Substitutions in a minibinder against a Lentinula DUF4939 domain-containing protein

The target, a DUF4939 domain-containing protein from Lentinula: MSTPEVNTNQLMAQLIEQVAQLTANLHKASAKSSMNKPELFKGSSSAEARRFIAQYQSWAMEQPDLSNNEGKLIKAALGFFSGKAADWATPYLLDVTKR

The starting binder: SKEEVLEYLRKKEAIVNVMAELMMIFVEATGGEAYSEEEALEDIKEIKESFEKMKKKALKALEQ

Computed backbone of the complex, before any changes:
């Protein structure tokens, strides 16, 4: 009855696991918080950058309104910047919105 | 369904492209000191290779 659908569901589960594995491989420590919005990025280290990327990827995959719109995806990521990184990002955000 | 897998792959690919762009943005935002261009290029390569492996596997499974 739904044998092709069962194979597709298995593929979807495998794809979701691969996203989780990629996230874990990137920073090794933050997999648990990947389902929530990312920790704010302050720009203090490469470990922070990698952790942010992994958290962002997991969060973004679960946002239905961000689909295939790379402009919206970038804007959302920059919205999670804080501190000196946010100061850097403000003029960049103005430039992206002109696109 | 096949359409759902294809849509997932398209969404994942857009996010991977954005991740690569974000890594270069991090280089700019940190002045290349806290996160270097060399580190970013290595991370981008790893991310894109991992995605291509997953995409190839998924497409092969759909075509059997």
């Amino acid at each position: 009855m739904s044998t092709p659908e069962v194979n597709t569901n298995q593929l979807m589960a495998q794809l979701i696991e691969q996203v989780a594995q990629l996230t874990a491989n990137l920073h090794k420590a933050s997999a648990k918080s990947s389902m929530n919005k990312p920790e704010l990025f302050k720009g203090s280290s490469s470990a922070e950058a990698r952790r942010f990327i992994a958290q962002y990827q997991s969060w973004a995959m679960e946002q239905p309104d961000l689909s295939n719109n790379e402009g919206k995806l970038i804007k959302a990521a920059l919205g999670f910047f804080s501190g000196k990184a946010a100061d850097w990002a403000t003029p960049y955000l103005l430039d992206v919105t002109k696109r | 369904s096949k359409e759902e897998v294809l849509e997932y792959l398209r969404k994942k690919e857009a996010i991977v492209n954005v991740m690569a762009e974000l890594m270069m943005i991090f280089v700019e935002a940190t002045g290349g000191e806290a996160y270097s261009e060399e580190e970013a290029l290595e991370d981008i390569k790893e991310i894109k290779e991992s995605f291509e492996k997953m995409k190839k596997k998924a497409l092969k499974a759909l075509e059997q």

Every structure and outcome here reflects how a prediction model saw the interface, and none was measured in a laboratory.

The first mutant, E21L/I25V, was a poorer predicted binder than the starting design. Both positions lay on the binder's first helix. Leucine kept the glutamate's contact with target I74, but where I25 had rested against target F81, W88 and Y92, valine reached only F81. Binder L22 also lost target I74. Valine may have been too short for this aromatic patch, although E21L could have contributed.

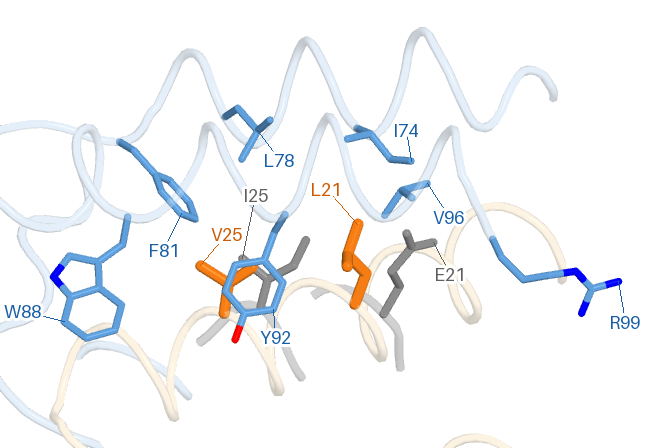
E21L/I25V near target I74, F81, W88 and Y92, with old side chains in gray, new ones in orange and target residues in blue. Each close-up shows one of several predicted models, with close polar atoms joined by dashes; the text counts only contacts that most of the models share.

N17S/V18L was inferior to the starting design by the score. On the first helix, N17 had hydrogen-bonded to target E70, whereas the shorter serine found no lasting partner. V18 had nestled among target Y56, E70, L73 and I74, and leucine retained only L73 and I74. Binder L22 lost target I53 as well. The missing hydrogen bond, a poor fit of the longer leucine, or both could account for the decline.

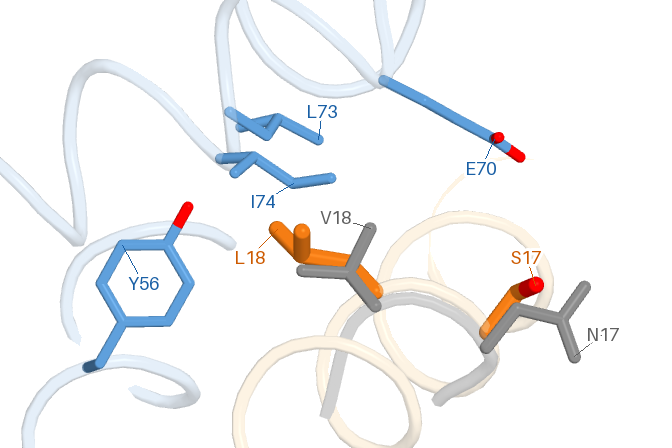
N17S/V18L beside target Y56, E70, L73 and I74.

With I15M/E39V, the design was a poorer predicted binder than the incumbent, still the starting sequence. Methionine met the same target residues as I15 had (Q57, A60, M61 and L73), though binder K11 and K12 lost their side-chain packing with target M61. On the second helix, E39 had formed a salt bridge with target R50, which the uncharged valine only grazed. Losing that charge pair was a plausible cost, but a disturbance around position 15 could not be excluded.

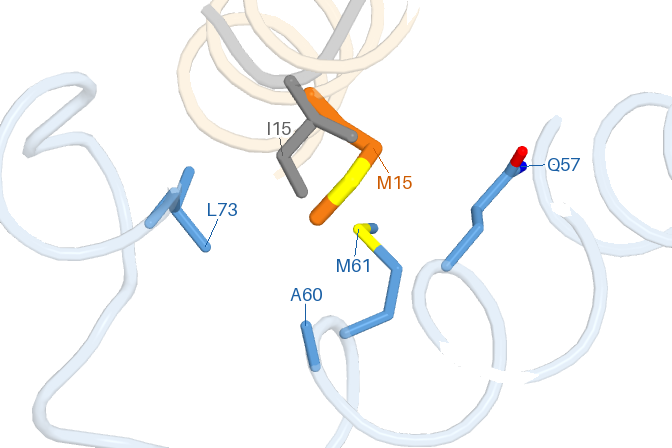
I15M among target Q57, A60, M61 and L73.

K11Q/E39K came out far inferior by the score. The model could not place this binder reliably, leaving only the old contacts to reason from. Binder K11 had lain along target M61 and S67 and hydrogen-bonded to the backbone of M61 and Q63. Glutamine is shorter and neutral, and may have suited those backbone oxygens less well. E39K, meanwhile, put a positive charge where an acid had paired with target R50, presumably turning attraction into repulsion.

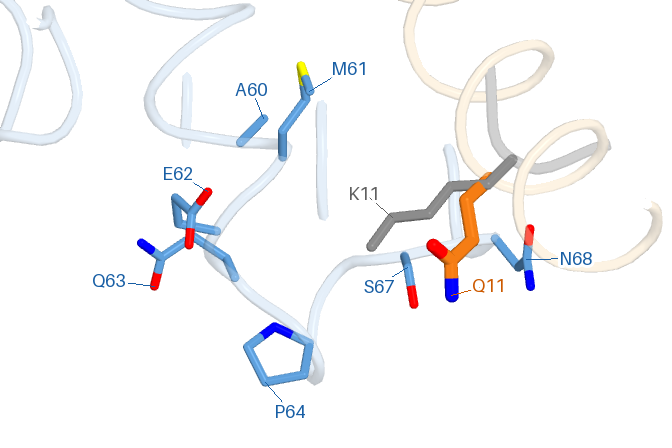
K11Q near target M61, Q63, S67 and N68.

V5L/A29L scored about level with the incumbent. Near the binder's N terminus, V5 had touched target L11 and M12, and leucine met V19 instead. At the far end of that helix, A29 had touched only target W88, while leucine added F41 and A85. However, binder T30 lost target G43, and binder A34 lost its backbone hydrogen bond to target S46. Better filling of the hydrophobic space may have been offset by these nearby losses.

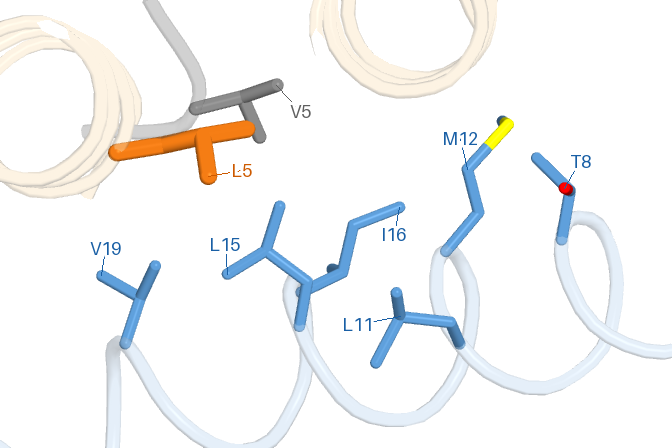
V5L near target L11, M12 and V19.

Y8F/I25M made neither a better nor a poorer predicted binder. Without the tyrosine hydroxyl, the binder's ring at position 8 still contacted target M12, L15, I16 and M61, and it added V19. Methionine at 25 held target W88 and Y92 but let go of F81. Both substitutions offered nonpolar side chains to nonpolar surfaces, which probably explained why they were tolerated.

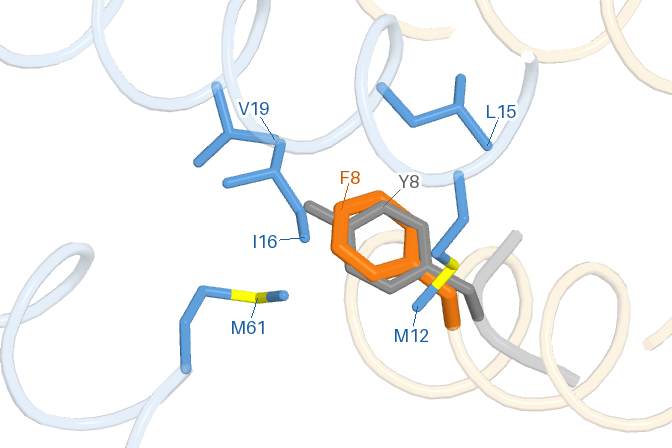
Y8F beside target M12, L15, I16, V19 and M61.

For E28V/A58M, the score was essentially unchanged. Valine lay against target W88 as the binder's glutamate had, suggesting that this contact needed no charge. On the second helix, A58 had only brushed target L11 and L15, and methionine made no steady contact despite its length. Elsewhere, binder E21 gained a salt bridge to target R99, while binder V5 and Y8 lost target M12.

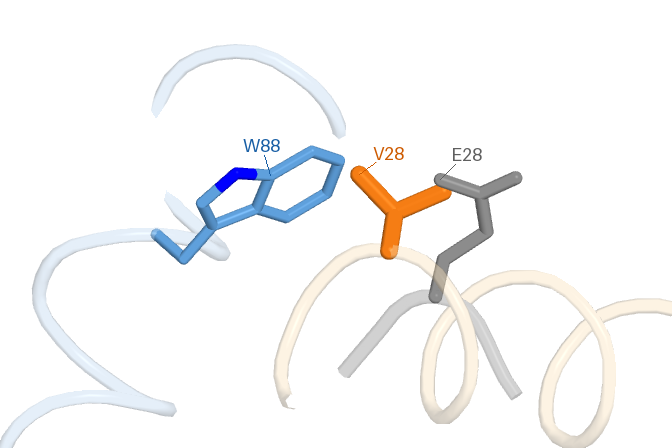
E28V next to target W88.

F26R/I47L was a much poorer predicted binder, and its position on the target was uncertain. On the first helix, F26 had occupied a hydrophobic pocket formed by target F41, A49, F52, I53 and F81. Burying an arginine there, with no acid to answer its charge, would be costly. That seemed a likelier cause than the conservative substitution at second-helix I47, which had touched target L26, but the two were not separated.

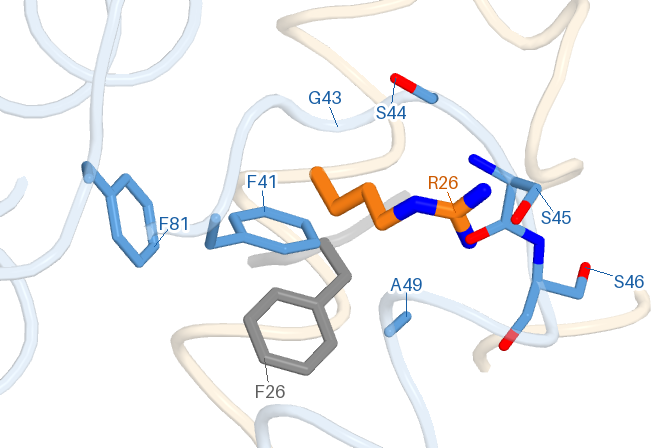
F26R near target F41, S46, A49 and F81.

By the score, S1D/L22Y was far inferior to the incumbent. No dependable binding arrangement emerged. The binder's terminal S1 had hardly met target T8, whereas L22, midway along the first helix, had been enclosed by target I53, Y56, I74 and A77. A rigid, bulkier tyrosine with a polar tip probably could not fit that space, making it the stronger suspect.

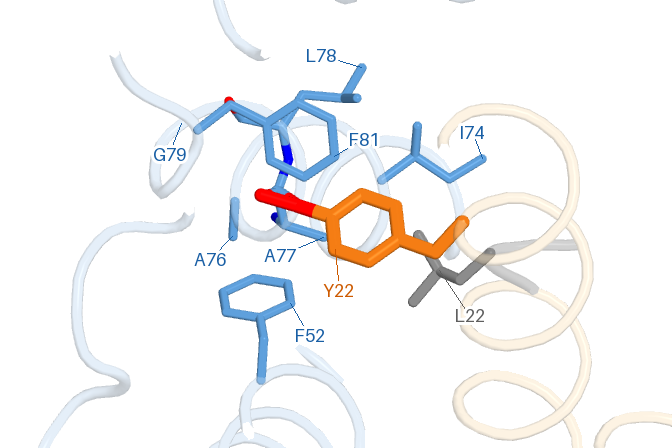
L22Y among target F52, I74, A77 and F81.

S1M/Y8F left the score about where it had been. Methionine at the binder's terminus found no regular partner, giving up only serine's glancing contact with target T8. This time F8 kept target M61 but lost M12, L15 and I16. Since Y8F had now scored similarly with and without those contacts, the target's N-terminal stretch appeared to contribute little.

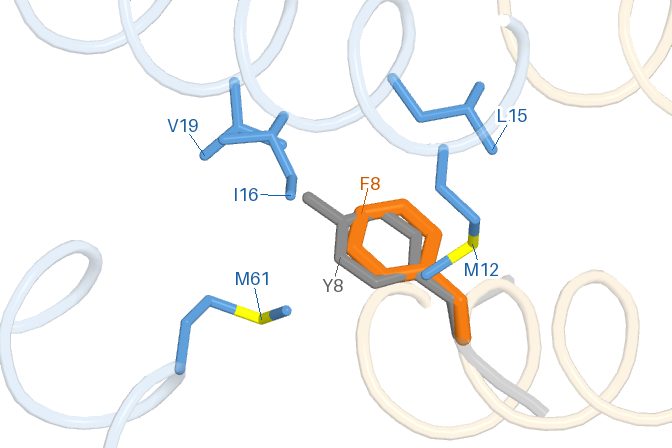
Y8F with target M12, L15, I16, V19 and M61.

E21R/I25M was a comparable predicted binder to the incumbent. Arginine at binder position 21 touched target I74 as glutamate had, so the charge reversal left that contact intact. Methionine at 25 kept target W88 and exchanged F81 and Y92 for L78. A long, flexible hydrophobic side chain seemed able to settle on this patch in more than one way.

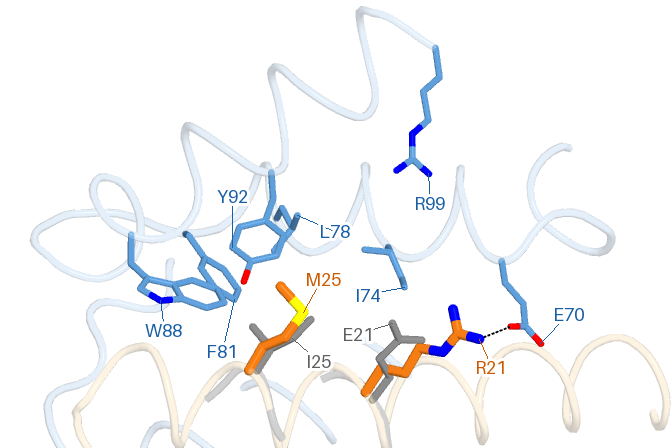
E21R/I25M near target I74, L78, F81, W88 and Y92.

E21R/E28P likewise made no clear difference to the score. Binder R21 only skimmed target I74, a weaker contact than glutamate's, and proline preserved the contact between position 28 and target W88. Proline usually disrupts a helix, so its tolerance was notable, perhaps reflecting its place near the end of the first helix.

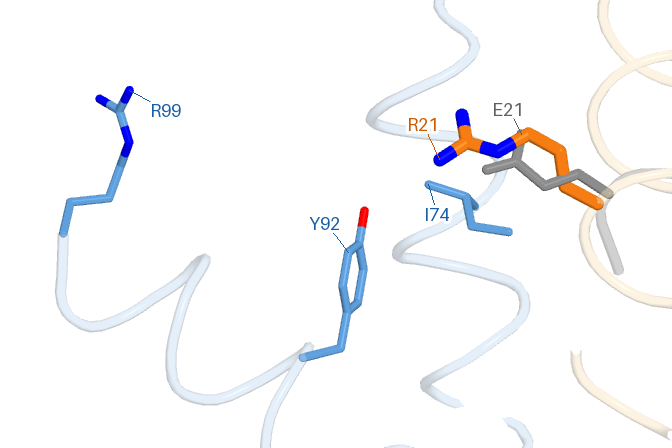
E21R beside target I74, Y92 and R99.

V5S/K11R was a better predicted binder and became the incumbent, with both substitutions carried forward. Serine gave up valine's contacts with target L11 and M12. Arginine kept lysine's hydrogen bond to the backbone of target M61, its contact with S67 and the main-chain hydrogen bond to N68, but lost the bond to Q63 and the packing against M61. These contacts did not explain the gain. Arginine's guanidinium group may have suited the backbone oxygens, but neither substitution was tested alone.

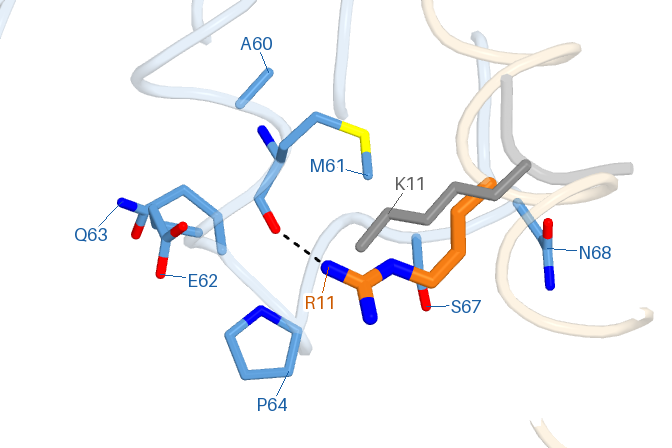
K11R near target M61, Q63, S67 and N68.

Against the new incumbent, V18L/M19L was far inferior by the score. The model gave no trustworthy placement for it. Binder V18 had sat among target Y56, E70, L73 and I74, with binder M19 lying across target I53 and Q57. Although chemically mild, both substitutions altered side-chain shape in the middle of the interface. Both mutants containing V18L had now fared worse, hinting that the site preferred compact valine, though M19L may have added to the damage.

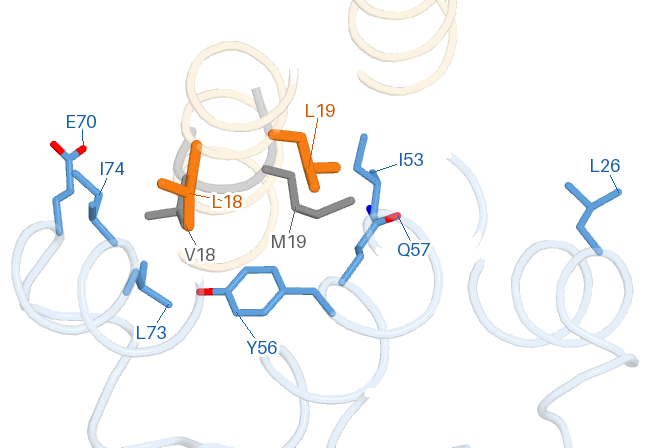
V18L/M19L among target I53, Y56, Q57, L73 and I74.

I15V/A34N was roughly the incumbent's equal as a predicted binder. The smaller valine still reached target Q57, A60, M61 and L73. In the binder's connecting loop, asparagine traded alanine's contact with target S45 for S44 and hydrogen-bonded to the backbone of G43, while the main-chain bond to S46 survived. The added hydrogen bond brought no evident benefit, perhaps because water competes well at an interface's edge.

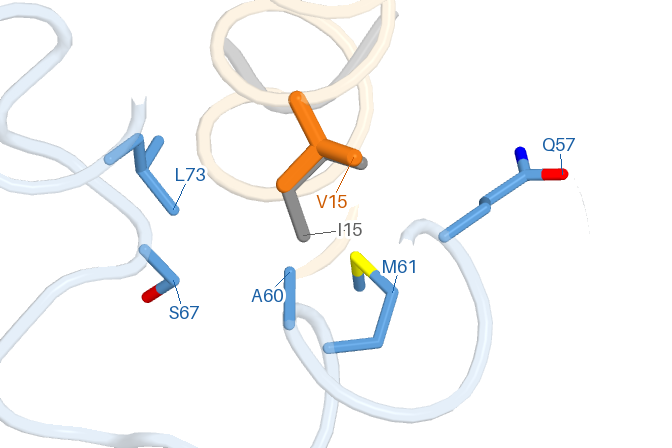
I15V beside target Q57, A60, M61 and L73.

E21R/A29I proved a far better predicted binder, and both substitutions passed into a new incumbent. Binder E21 had touched target I74 and, in the previous incumbent, formed a salt bridge with R99. Arginine merely brushed target E70, I74 and Y92. Isoleucine at 29 extended alanine's contact with target W88 to F81 and A85. Unlike the A29L mutant, this one kept binder T30 against target G43 and the backbone bond between binder A34 and target S46. Since earlier E21R mutants had been neutral, well-fitted hydrophobic bulk at 29 was the likelier explanation, although A29I was never isolated.

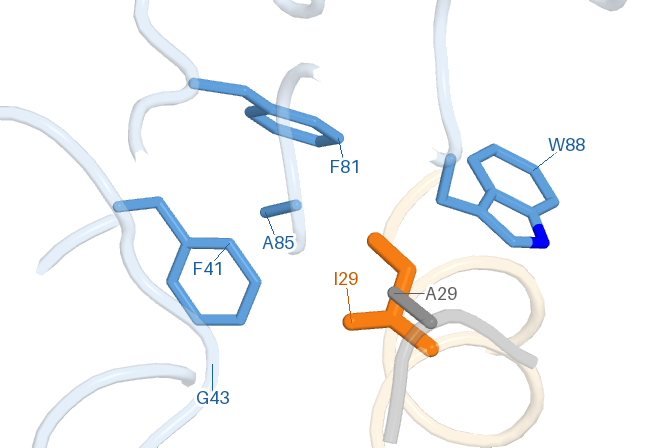
A29I among target F41, F81, A85 and W88.

F26M/Y35W fell far below the incumbent by the score. Methionine touched the same target residues as F26 had (F41, A49, F52, I53 and F81), but may have filled the pocket less snugly than a flat ring. In the binder's loop, tryptophan kept tyrosine's contacts with target S46 and A49 and added R50. Meanwhile, binder E39 lost its salt bridge to R50, binder A34 its bond to S46, and binder I25 its contact with F81. The larger indole may have crowded the loop, and either substitution could have been responsible.

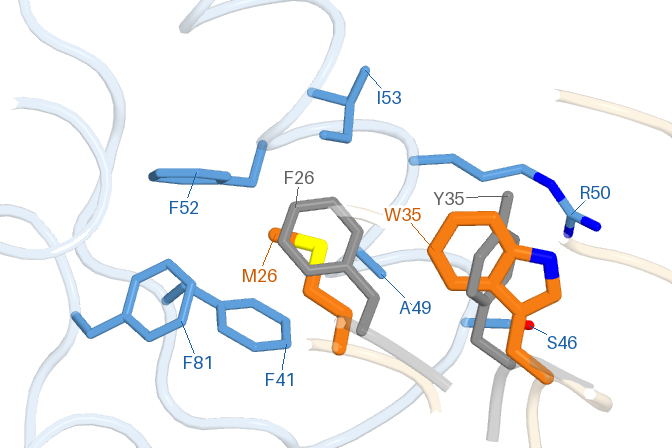
F26M/Y35W near target F41, S46, A49, R50, F52, I53 and F81.

The best design overall carried V5S/K11R/E21R/A29I. It was a far better predicted binder than the starting design, with a confidently modelled interface.

Its sequence: SKEESLEYLRRKEAIVNVMARLMMIFVEITGGEAYSEEEALEDIKEIKESFEKMKKKALKALEQ

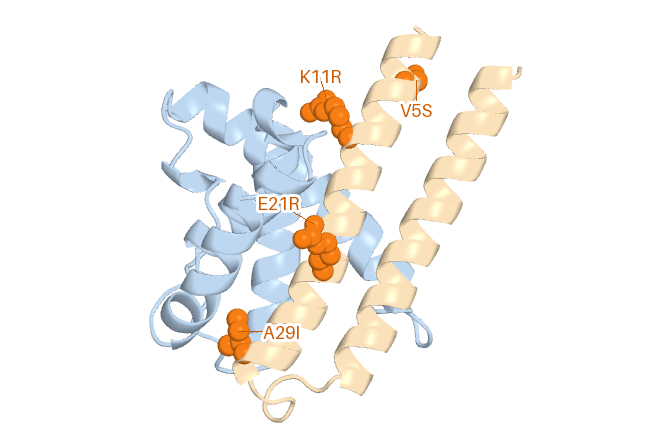
The final complex, with the target in pale blue, the binder in pale orange and side chains that differ from the start as orange spheres.

For this target, the predictions favored a helix presenting a closely fitted hydrophobic face. On the binder, that meant isoleucine or valine at 15 against target A60, M61 and L73, valine at 18 and leucine at 22 against target Y56 and I74, and methionine at 19 across target I53. It also meant phenylalanine at 26 in the pocket lined by target F41, F52 and F81, with isoleucine or methionine at 25 and isoleucine at 29 beside target W88.

Around that core, the favored polar contacts were binder R11 with the backbone of target M61, binder N17 with target E70, binder A34 with the backbone of target S46, and binder E39 and D43 with target R50. Binder positions 1, 5, 8, 21, 28 and 58 appeared more forgiving. Since substitutions always came in pairs, the cautions are inferences, but the predictions argued against extra bulk at binder positions 18, 22 and 35, shortening 25 to valine, replacing the ring at 26, and removing or reversing the negative charge facing target R50.